Client: My target is an NPCBM/NEW2 domain-containing protein from Actinomycetes, possibly just one domain: MHAESYVDIYLGGRCTSFTAEIGVDDEVGPSGSVEFEVSADGVSRYVSPTLTGDDDAVPIAVDVAGAKVLRLKVAVGANGNAHDHADWAAATVHCGS

My starting binder is this nanobody: QVQLQESGGGLVQPGGSLRLSCTASESSVSIIVMGWYRQISGKERELVARIFSEVNLPDYSDSVKGRFTITRDNTKNTVYLQMNSLKRGDTAVYYCNAYITLGDKIHRIWGQGTQVTVSS

Predicted structure:
């Protein structure tokens, strides 16, 4: 079974893109495994491969035009600790353009 | 497997311009982001400019914003870096960089680097 957590962000239809650097804290090494998902209004727009603490942070960009609610979701792999070391670094929503 | 081919470096006087290009060798890969890092002698590589393919969104370091412009030719998997108003502090080896999706893995790929020297 995988532990999951998420944050919902209200965009109100005013935004066009979401960018971040996704990664796992190096302290957990190869044993910590995480999958990242970005959804807009309940529709999945991006799903990462499984990342570990040994992977470099990955820049992503997701089209969210017209979305009212953005969901940032993290799932921890079956062998992961309950403690979540996933990171959405420099997470930015680009709005008003 | 996937290789980045760079061109365009050289020697230029302060205030001059250069244009770098970088082409990914494999048309079947999905490019997430492509751009340029530079390594000033004695320092770590640092981001200069990159452009995200999906949303066509450029991202610049503060030190080059307003002077450098990155653009992408979708039909050729090529990015260009127009470098204007060059300063001596821009002297560095410039490396093309790409993040690609191949299968269910993300790969970070580097070019060979090209020297840019700004000197009178």
């Amino acid at each position: 079974m995988h532990a999951e957590s998420y944050v919902d962000i209200y965009l109100g239809g005013r935004c066009t893109s979401f960018t971040a650097e996704i990664g796992v804290d190096d302290e957990v090494g190869p044993s910590g495994s995480v999958e990242f998902e970005v959804s807009a209004d309940g529709v999945s727009r991006y799903v990462s491969p499984t990342l570990t603490g040994d992977d470099d942070a990955v820049p992503i960009a997701v089209d969210v035009a017209g979305a009212k609610v953005l969901r940032l979701k993290v799932a921890v792999g079956a062998n992961g600790n309950a403690h979540d070391h996933a990171d959405w670094a420099a997470a930015t929503v680009h709005c008003g353009s | 497997q996937v290789q980045l081919q760079e061109s365009g470096g050289g020697l230029v006087q302060p205030g001059g311009s250069l244009r770098l290009s970088c082409t990914a060798s494999e048309s079947s890969v999905s490019i997430i982001v492509m751009g340029w890092y530079r390594q000033i002698s004695g320092k770590e590589r640092e981001l200069v400019a990159r452009i995200f393919s999906e949303v066509n969104l450029p991202d610049y370091s503060d030190s080059v914003k307003g002077r450098f412009t990155i653009t992408r030719d979708n039909t050729k998997n090529t990015v260009y870096l127009q470098m204007n108003s060059l300063k001596r502090g821009d002297t560095a080896v410039y490396y093309c960089n790409a993040y690609i999706t191949l299968g269910d893995k993300i790969h970070r790929i580097w070019g060979q680097g090209t020297q840019v020297t700004v000197s009178s």

Where do they meet?

Consultant: On target strands carrying Ser17, Thr19, Glu21, Val58 through Asp63 and His94, with Pro49, Asp56 and Ala57 in nearby loops. Numbering runs sequentially along each chain, without an antibody scheme. The structures, and every verdict on binding, are computed rather than measured. Each mutant is built on the best design so far, the reference.

Client: Take Leu57→Ile with Arg108→Glu. The binder's Leu57, in CDR2, rests on target His94, and Arg108, in CDR3, grazes target Asp56. Would this mutant beat the reference?

Consultant: Probably not; it is predicted to fall far short, with no reliable pose. Isoleucine branches nearer the backbone and may fit His94 poorly, while glutamate could repel Asp56.

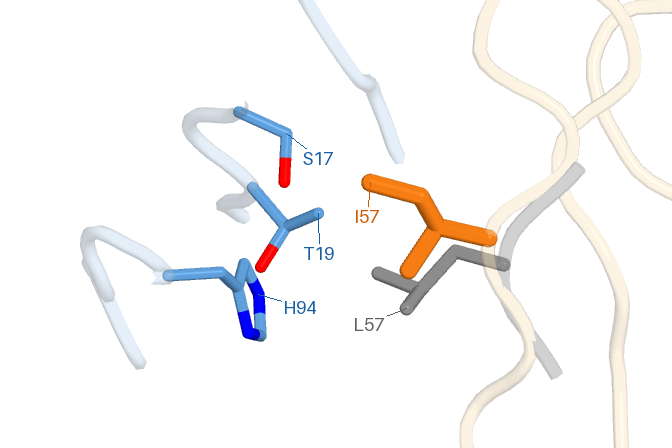
Leu57→Ile near target Ser17, Thr19 and His94, with the old side chain gray, the new one orange and target residues blue. In every panel, a dashed line is a polar contact in that particular model; the text counts only contacts that most of the models share.

Client: Classify the effect on binding of Arg50→Ile, Asp104→Gly and Arg108→Leu. Arg50, in CDR2, forms a salt bridge with target Glu21, while CDR3's Asp104 and Arg108 brush target Pro49 and Asp56 respectively.

Consultant: Predicted to decrease sharply, leaving the placement uncertain. Isoleucine cannot pair with Glu21's charge, a plausible cause, though the other changes may contribute.

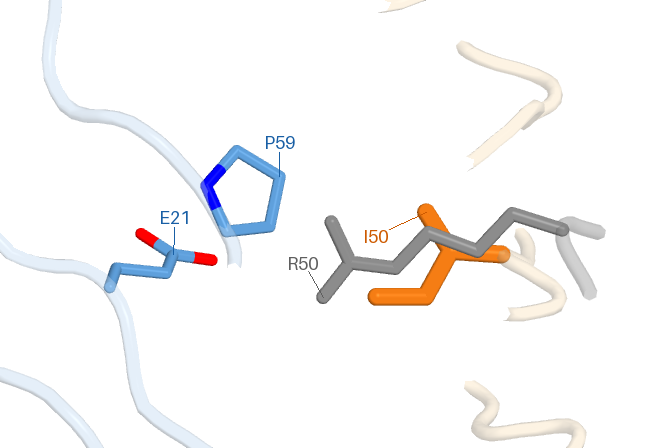
Arg50→Ile near target Glu21 and Pro59.

Client: Should Tyr99→Asp with Lys105→Tyr bind worse? Both are in CDR3, where Tyr99 lies against target Pro59 and Lys105 has no lasting contact.

Consultant: Yes, much worse in the prediction, with no convincing arrangement. Aromatic rings stack well on proline, and a small, charged aspartate is probably a poor substitute.

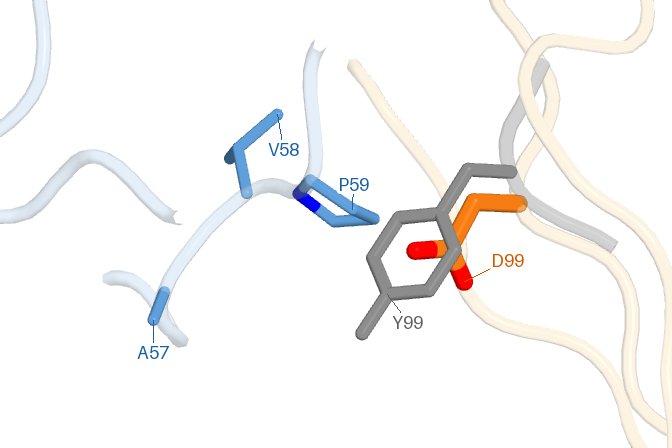
Tyr99→Asp near target Ala57, Val58 and Pro59.

Client: Would Ile32→Pro with Tyr99→Arg beat the reference? Ile32, in CDR1, skims the same target Pro59 that Tyr99 covers.

Consultant: Probably not; it is modelled as far weaker and finds no dependable pose. Arginine gives up the ring, and proline may distort CDR1.

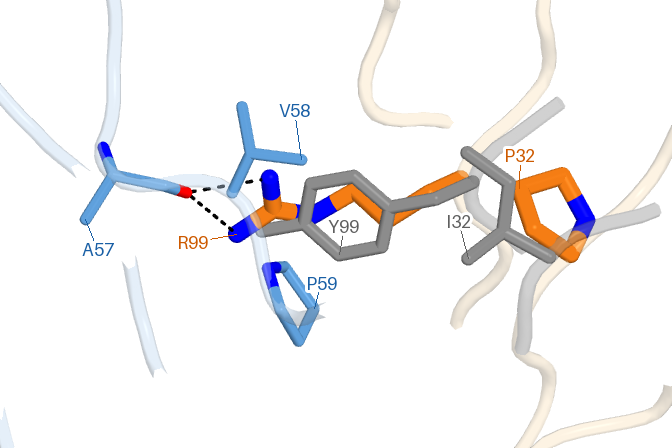
Tyr99→Arg and Ile32→Pro near target Ala57, Val58 and Pro59.

Client: How would you classify Leu57→Tyr, Tyr99→Met and Asp104→Trp? The old residues meet target His94, Pro59 and, faintly, Pro49, in that order.

Consultant: A large predicted decrease, without a trustworthy pose. Methionine is hydrophobic but lacks a flat face for Pro59, and the two new aromatics could crowd their surroundings.

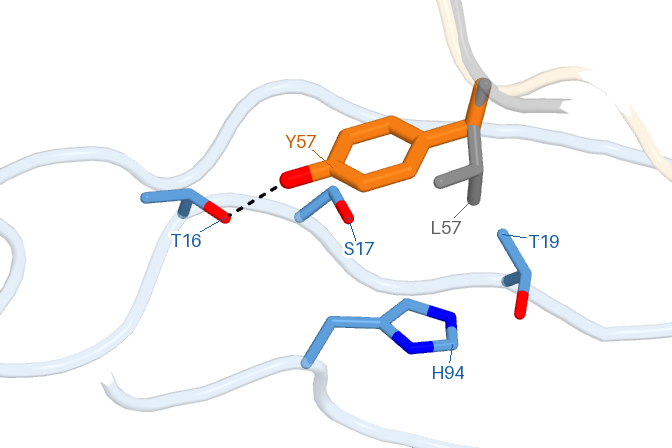
Leu57→Tyr near target Thr16, Ser17, Thr19 and His94.

Client: Should Val55→Phe, Tyr99→Leu and Asp104→Leu bind worse? Val55, in CDR2, sits against target Ser17 and Asp63; the others again face target Pro59 and Pro49.

Consultant: Yes, far worse by the modelling, and the binder's placement is unresolved. Phenylalanine may be too large for valine's spot, and position 99 again loses its ring.

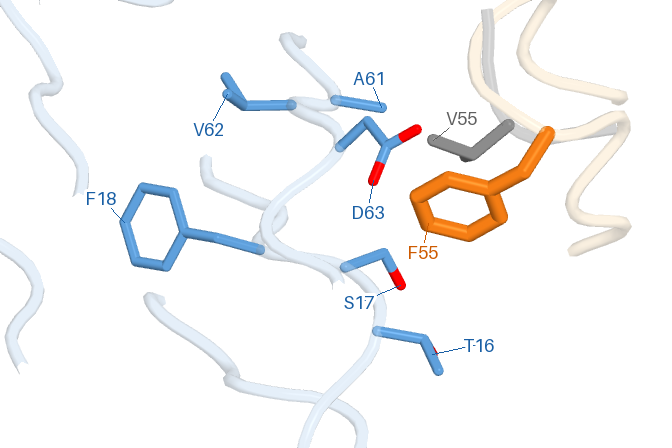
Val55→Phe, overlaid on the reference pose, near target Ser17, Ala61, Val62 and Asp63.

Client: Would Tyr99→Trp with His107→Asp beat the reference? Tyr99 has its contact with target Pro59, while His107, also in CDR3, has no stable partner.

Consultant: Most likely, yes; it is predicted to bind better and becomes the reference. Trp99 spans target Ala57, Val58 and Pro59, and the binder's Phe52 picks up target Thr19. The broader ring plausibly covers more of this patch. Asp107 stays out of contact, though its share cannot be separated.

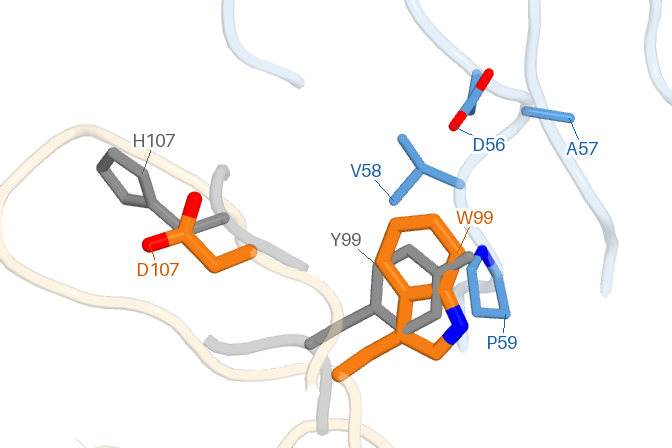
Tyr99→Trp and His107→Asp, with target Asp56, Ala57, Val58 and Pro59.

Client: Classify Ile32→Val, Arg50→Phe and Glu54→Gly. Ile32 grazes target Pro59, Arg50 pairs with target Glu21, and CDR2's Glu54 just reaches target Ala61.

Consultant: Computed binding drops steeply, with no credible pose. Phenylalanine would leave Glu21 without its positive partner, and glycine might also loosen CDR2.

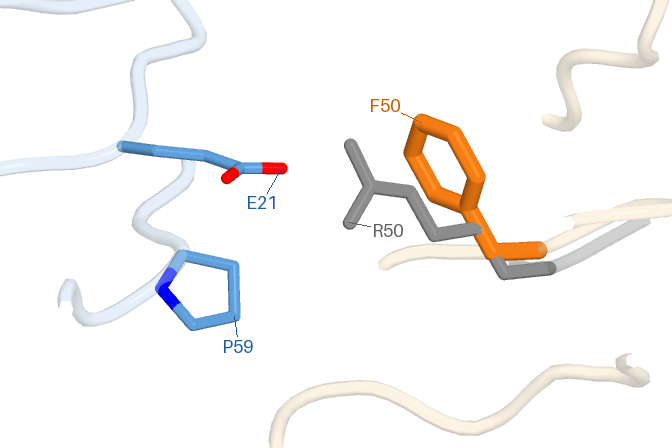
Arg50→Phe, overlaid on the reference pose, near target Glu21 and Pro59.

Client: Should Phe52→Tyr with Leu57→Val bind worse? Phe52, in CDR2, nestles among target Thr19, Pro59, Ile60 and Ala61, and Leu57 leans on target His94.

Consultant: Yes, it is expected to be much worse, and its position is poorly defined. An added hydroxyl may lack room or a hydrogen-bond partner there, and valine may be too short for His94.

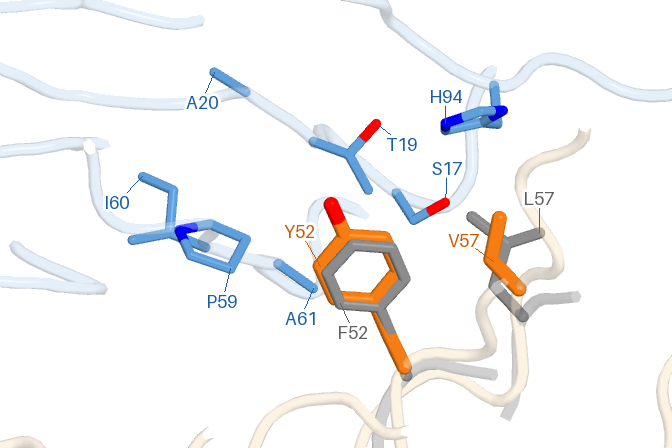
Phe52→Tyr and Leu57→Val near target Thr19, Pro59, Ile60, Ala61 and His94.

Client: Would Arg50→Tyr, Val55→Asn and Ile106→Leu beat the reference? Arg50 bridges to target Glu21, Val55 meets target Ser17 and Asp63, and CDR3's Ile106 lies on target Pro49 and Val58.

Consultant: Probably not; the prediction puts it far behind, with no settled pose. Losing the salt bridge could be enough, but two packing residues also change.

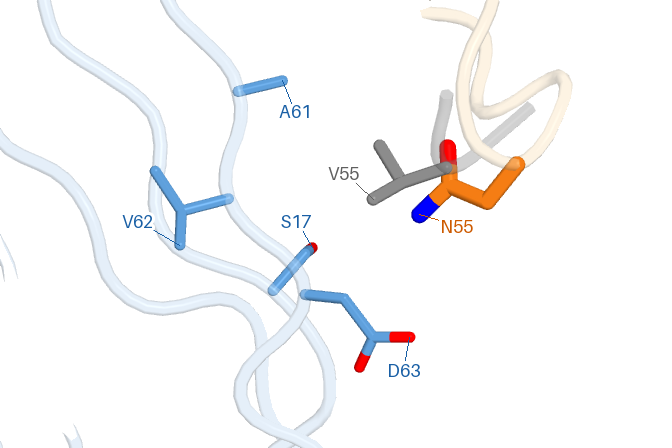
Val55→Asn, overlaid on the reference pose, near target Ser17, Ala61, Val62 and Asp63.

Client: Classify Ile32→Leu with Phe52→Gln. Ile32 lightly touches target Pro59, and Phe52 covers target Thr19 and Pro59 through Ala61.

Consultant: Greatly decreased in the prediction, with no clear way of docking. I suspect the glutamine, which puts a flexible polar chain where a nonpolar ring fits.

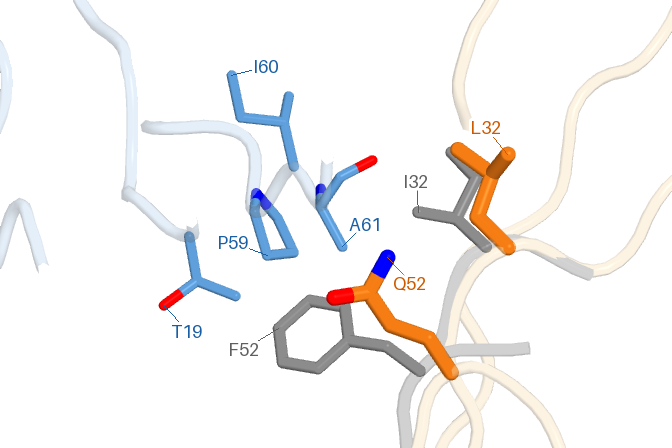
Phe52→Gln and Ile32→Leu, overlaid on the reference pose, near target Thr19, Pro59, Ile60 and Ala61.

Client: Should Val33→Thr, Asn56→Asp and Leu102→Glu bind worse? Val33, in CDR1, rests on target Pro59. The binder's Asn56, in CDR2, and Leu102, in CDR3, make no consistent contact.

Consultant: No, it is predicted to bind better, so all three carry forward. Thr33, shaped much like valine, keeps Pro59, and neither new acid engages the target. The binder's Arg108 now forms a salt bridge with target Asp56 and Val55 gains target Ala61, though Phe52 loses Pro59. A small shift in seating may explain the gain, but no single change can claim it.

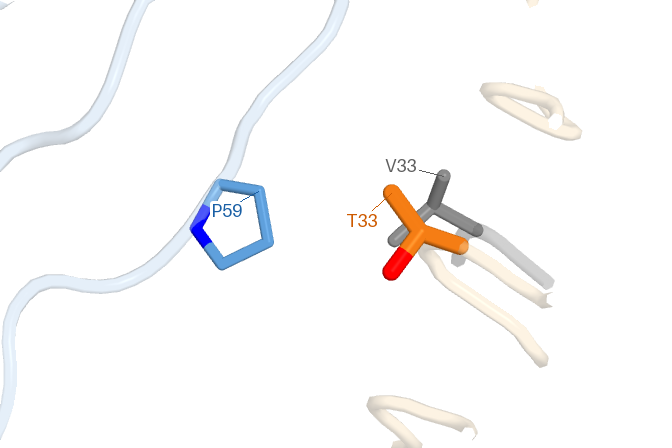
Val33→Thr beside target Pro59.

Client: Would Arg50→Met with Glu54→Asp beat the reference? Arg50 still pairs with target Glu21, and Glu54 brushes target Ala61.

Consultant: Probably not; it is computed to be far weaker, lacking a reliable pose. Methionine offers some of arginine's length but none of the charge that Glu21 seems to need.

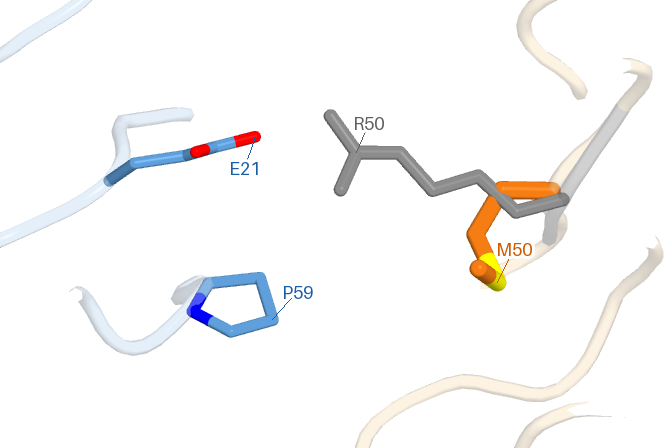
Arg50→Met, overlaid on the reference pose, near target Glu21 and Pro59.

Client: Classify Arg50→Gln with Arg108→Gln. These arginines form salt bridges with target Glu21 and Asp56 respectively.

Consultant: A large predicted decrease. Gln50 has no steady partner, and Gln108 only grazes Asp56. Phe52 regains target Pro59 and Trp99 reaches target Asp56, but that packing apparently cannot make up for both lost charge pairs.

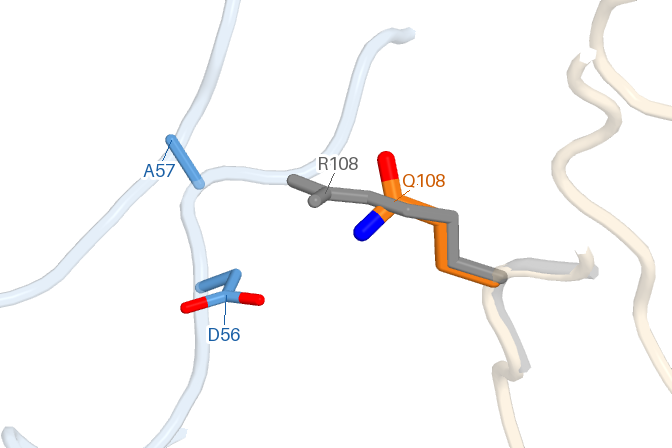
Arg108→Gln near target Asp56 and Ala57.

Client: Should Ser30→Lys with Ile32→Leu bind worse? In CDR1, Ser30 has no regular contact, while Ile32 by now sits against target Pro59.

Consultant: No, it is modelled as binding better and becomes the reference. Lys30 makes no steady contact and Leu32 only skims target Val58 and Pro59, so their own contacts explain little. Phe52 recovers Pro59 and Trp99 adds target Asp56, this time with both salt bridges intact. Leucine's acceptance here also points to Phe52→Gln as the problem in their earlier pairing.

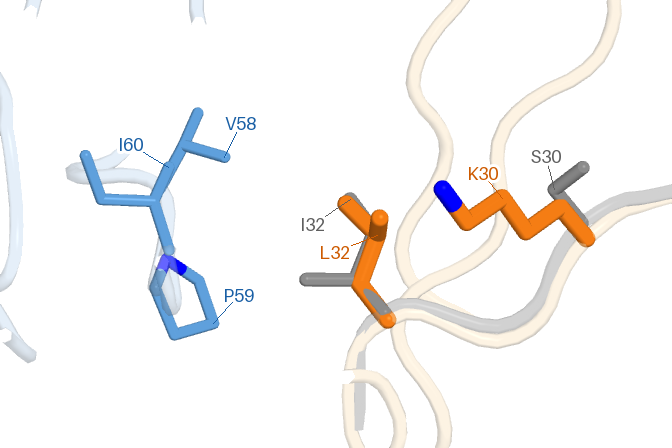
Ile32→Leu and Ser30→Lys, with target Val58, Pro59 and Ile60.

Client: Would Glu54→Asp, Pro58→Thr and Gly103→Tyr beat the reference? Glu54 just reaches target Ala61. The binder's Pro58, in CDR2, and Gly103, in CDR3, have no stable partners.

Consultant: Probably not; it is expected to fall well short. Asp54 brushes target Ala61 and Asp63, while Thr58 and Tyr103 remain unengaged. Val55 gains target Val62, but Phe52 loses target Pro59. Repulsion from Asp63 is possible, as is loop reshaping once proline and glycine are gone; the contacts do not settle it.

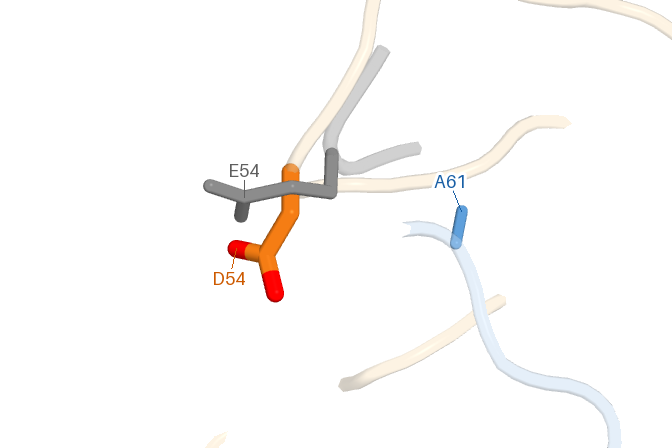
Glu54→Asp near target Ala61.

Client: Classify Arg50→Ser, Leu57→Gly and Arg108→Lys. The arginines pair with target Glu21 and Asp56, and Leu57 rests on target His94.

Consultant: Predicted binding falls heavily, and no dependable pose emerges. Serine drops the charge and glycine has no side chain for His94. Either could be responsible, so this says little about lysine.

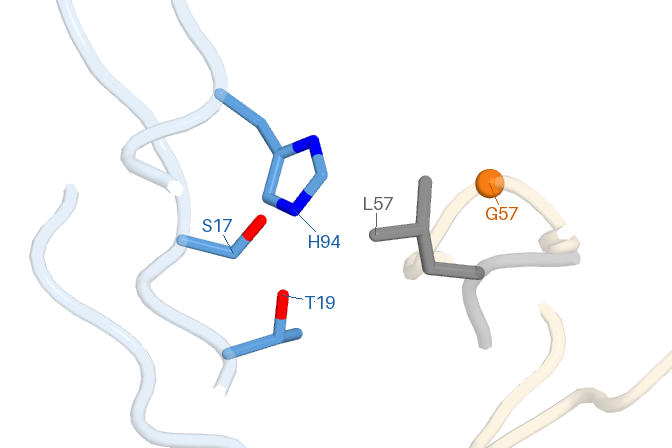
Leu57→Gly, overlaid on the reference pose, near target Ser17, Thr19 and His94.

Client: Which design comes out best overall?

Consultant: The one carrying Ser30→Lys, Ile32→Leu, Val33→Thr, Asn56→Asp, Tyr99→Trp, Leu102→Glu and His107→Asp. It is predicted to bind far better than the start, although confidence in its interface is only moderate.

Its sequence is: QVQLQESGGGLVQPGGSLRLSCTASESSVKILTMGWYRQISGKERELVARIFSEVDLPDYSDSVKGRFTITRDNTKNTVYLQMNSLKRGDTAVYYCNAWITEGDKIDRIWGQGTQVTVSS

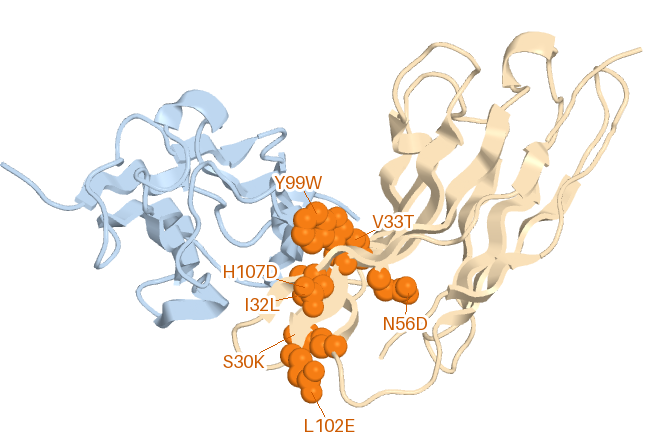
The whole final complex, with the target pale blue, the binder pale orange and side chains that differ from the start as orange spheres.

Client: So what does this target want from a binder?

Consultant: The predictions favor close packing around target Pro59, supported by two salt bridges. On the binder, that means a broad aromatic, Trp99, across target Asp56 through Pro59, and a nonpolar ring, Phe52, against target Thr19 and Pro59 through Ala61. Arg50 supplies the positive charge for target Glu21, and Arg108 does so for target Asp56.

Modest side chains complete the fit, with Thr33 on target Pro59, Val55 on target Ser17, Ala61 and Asp63, Leu57 on target His94, and Ile106 on target Pro49 and Val58.

The predictions argue against neutral residues at binder position 50, losing the positive charge at 108, nonaromatics at 99, polar groups at 52, and reshaping Val55 or Leu57. Every mutant combines several changes, so the strongest lessons are the recurring ones: keep Arg50, Leu57 and an aromatic ring at 99.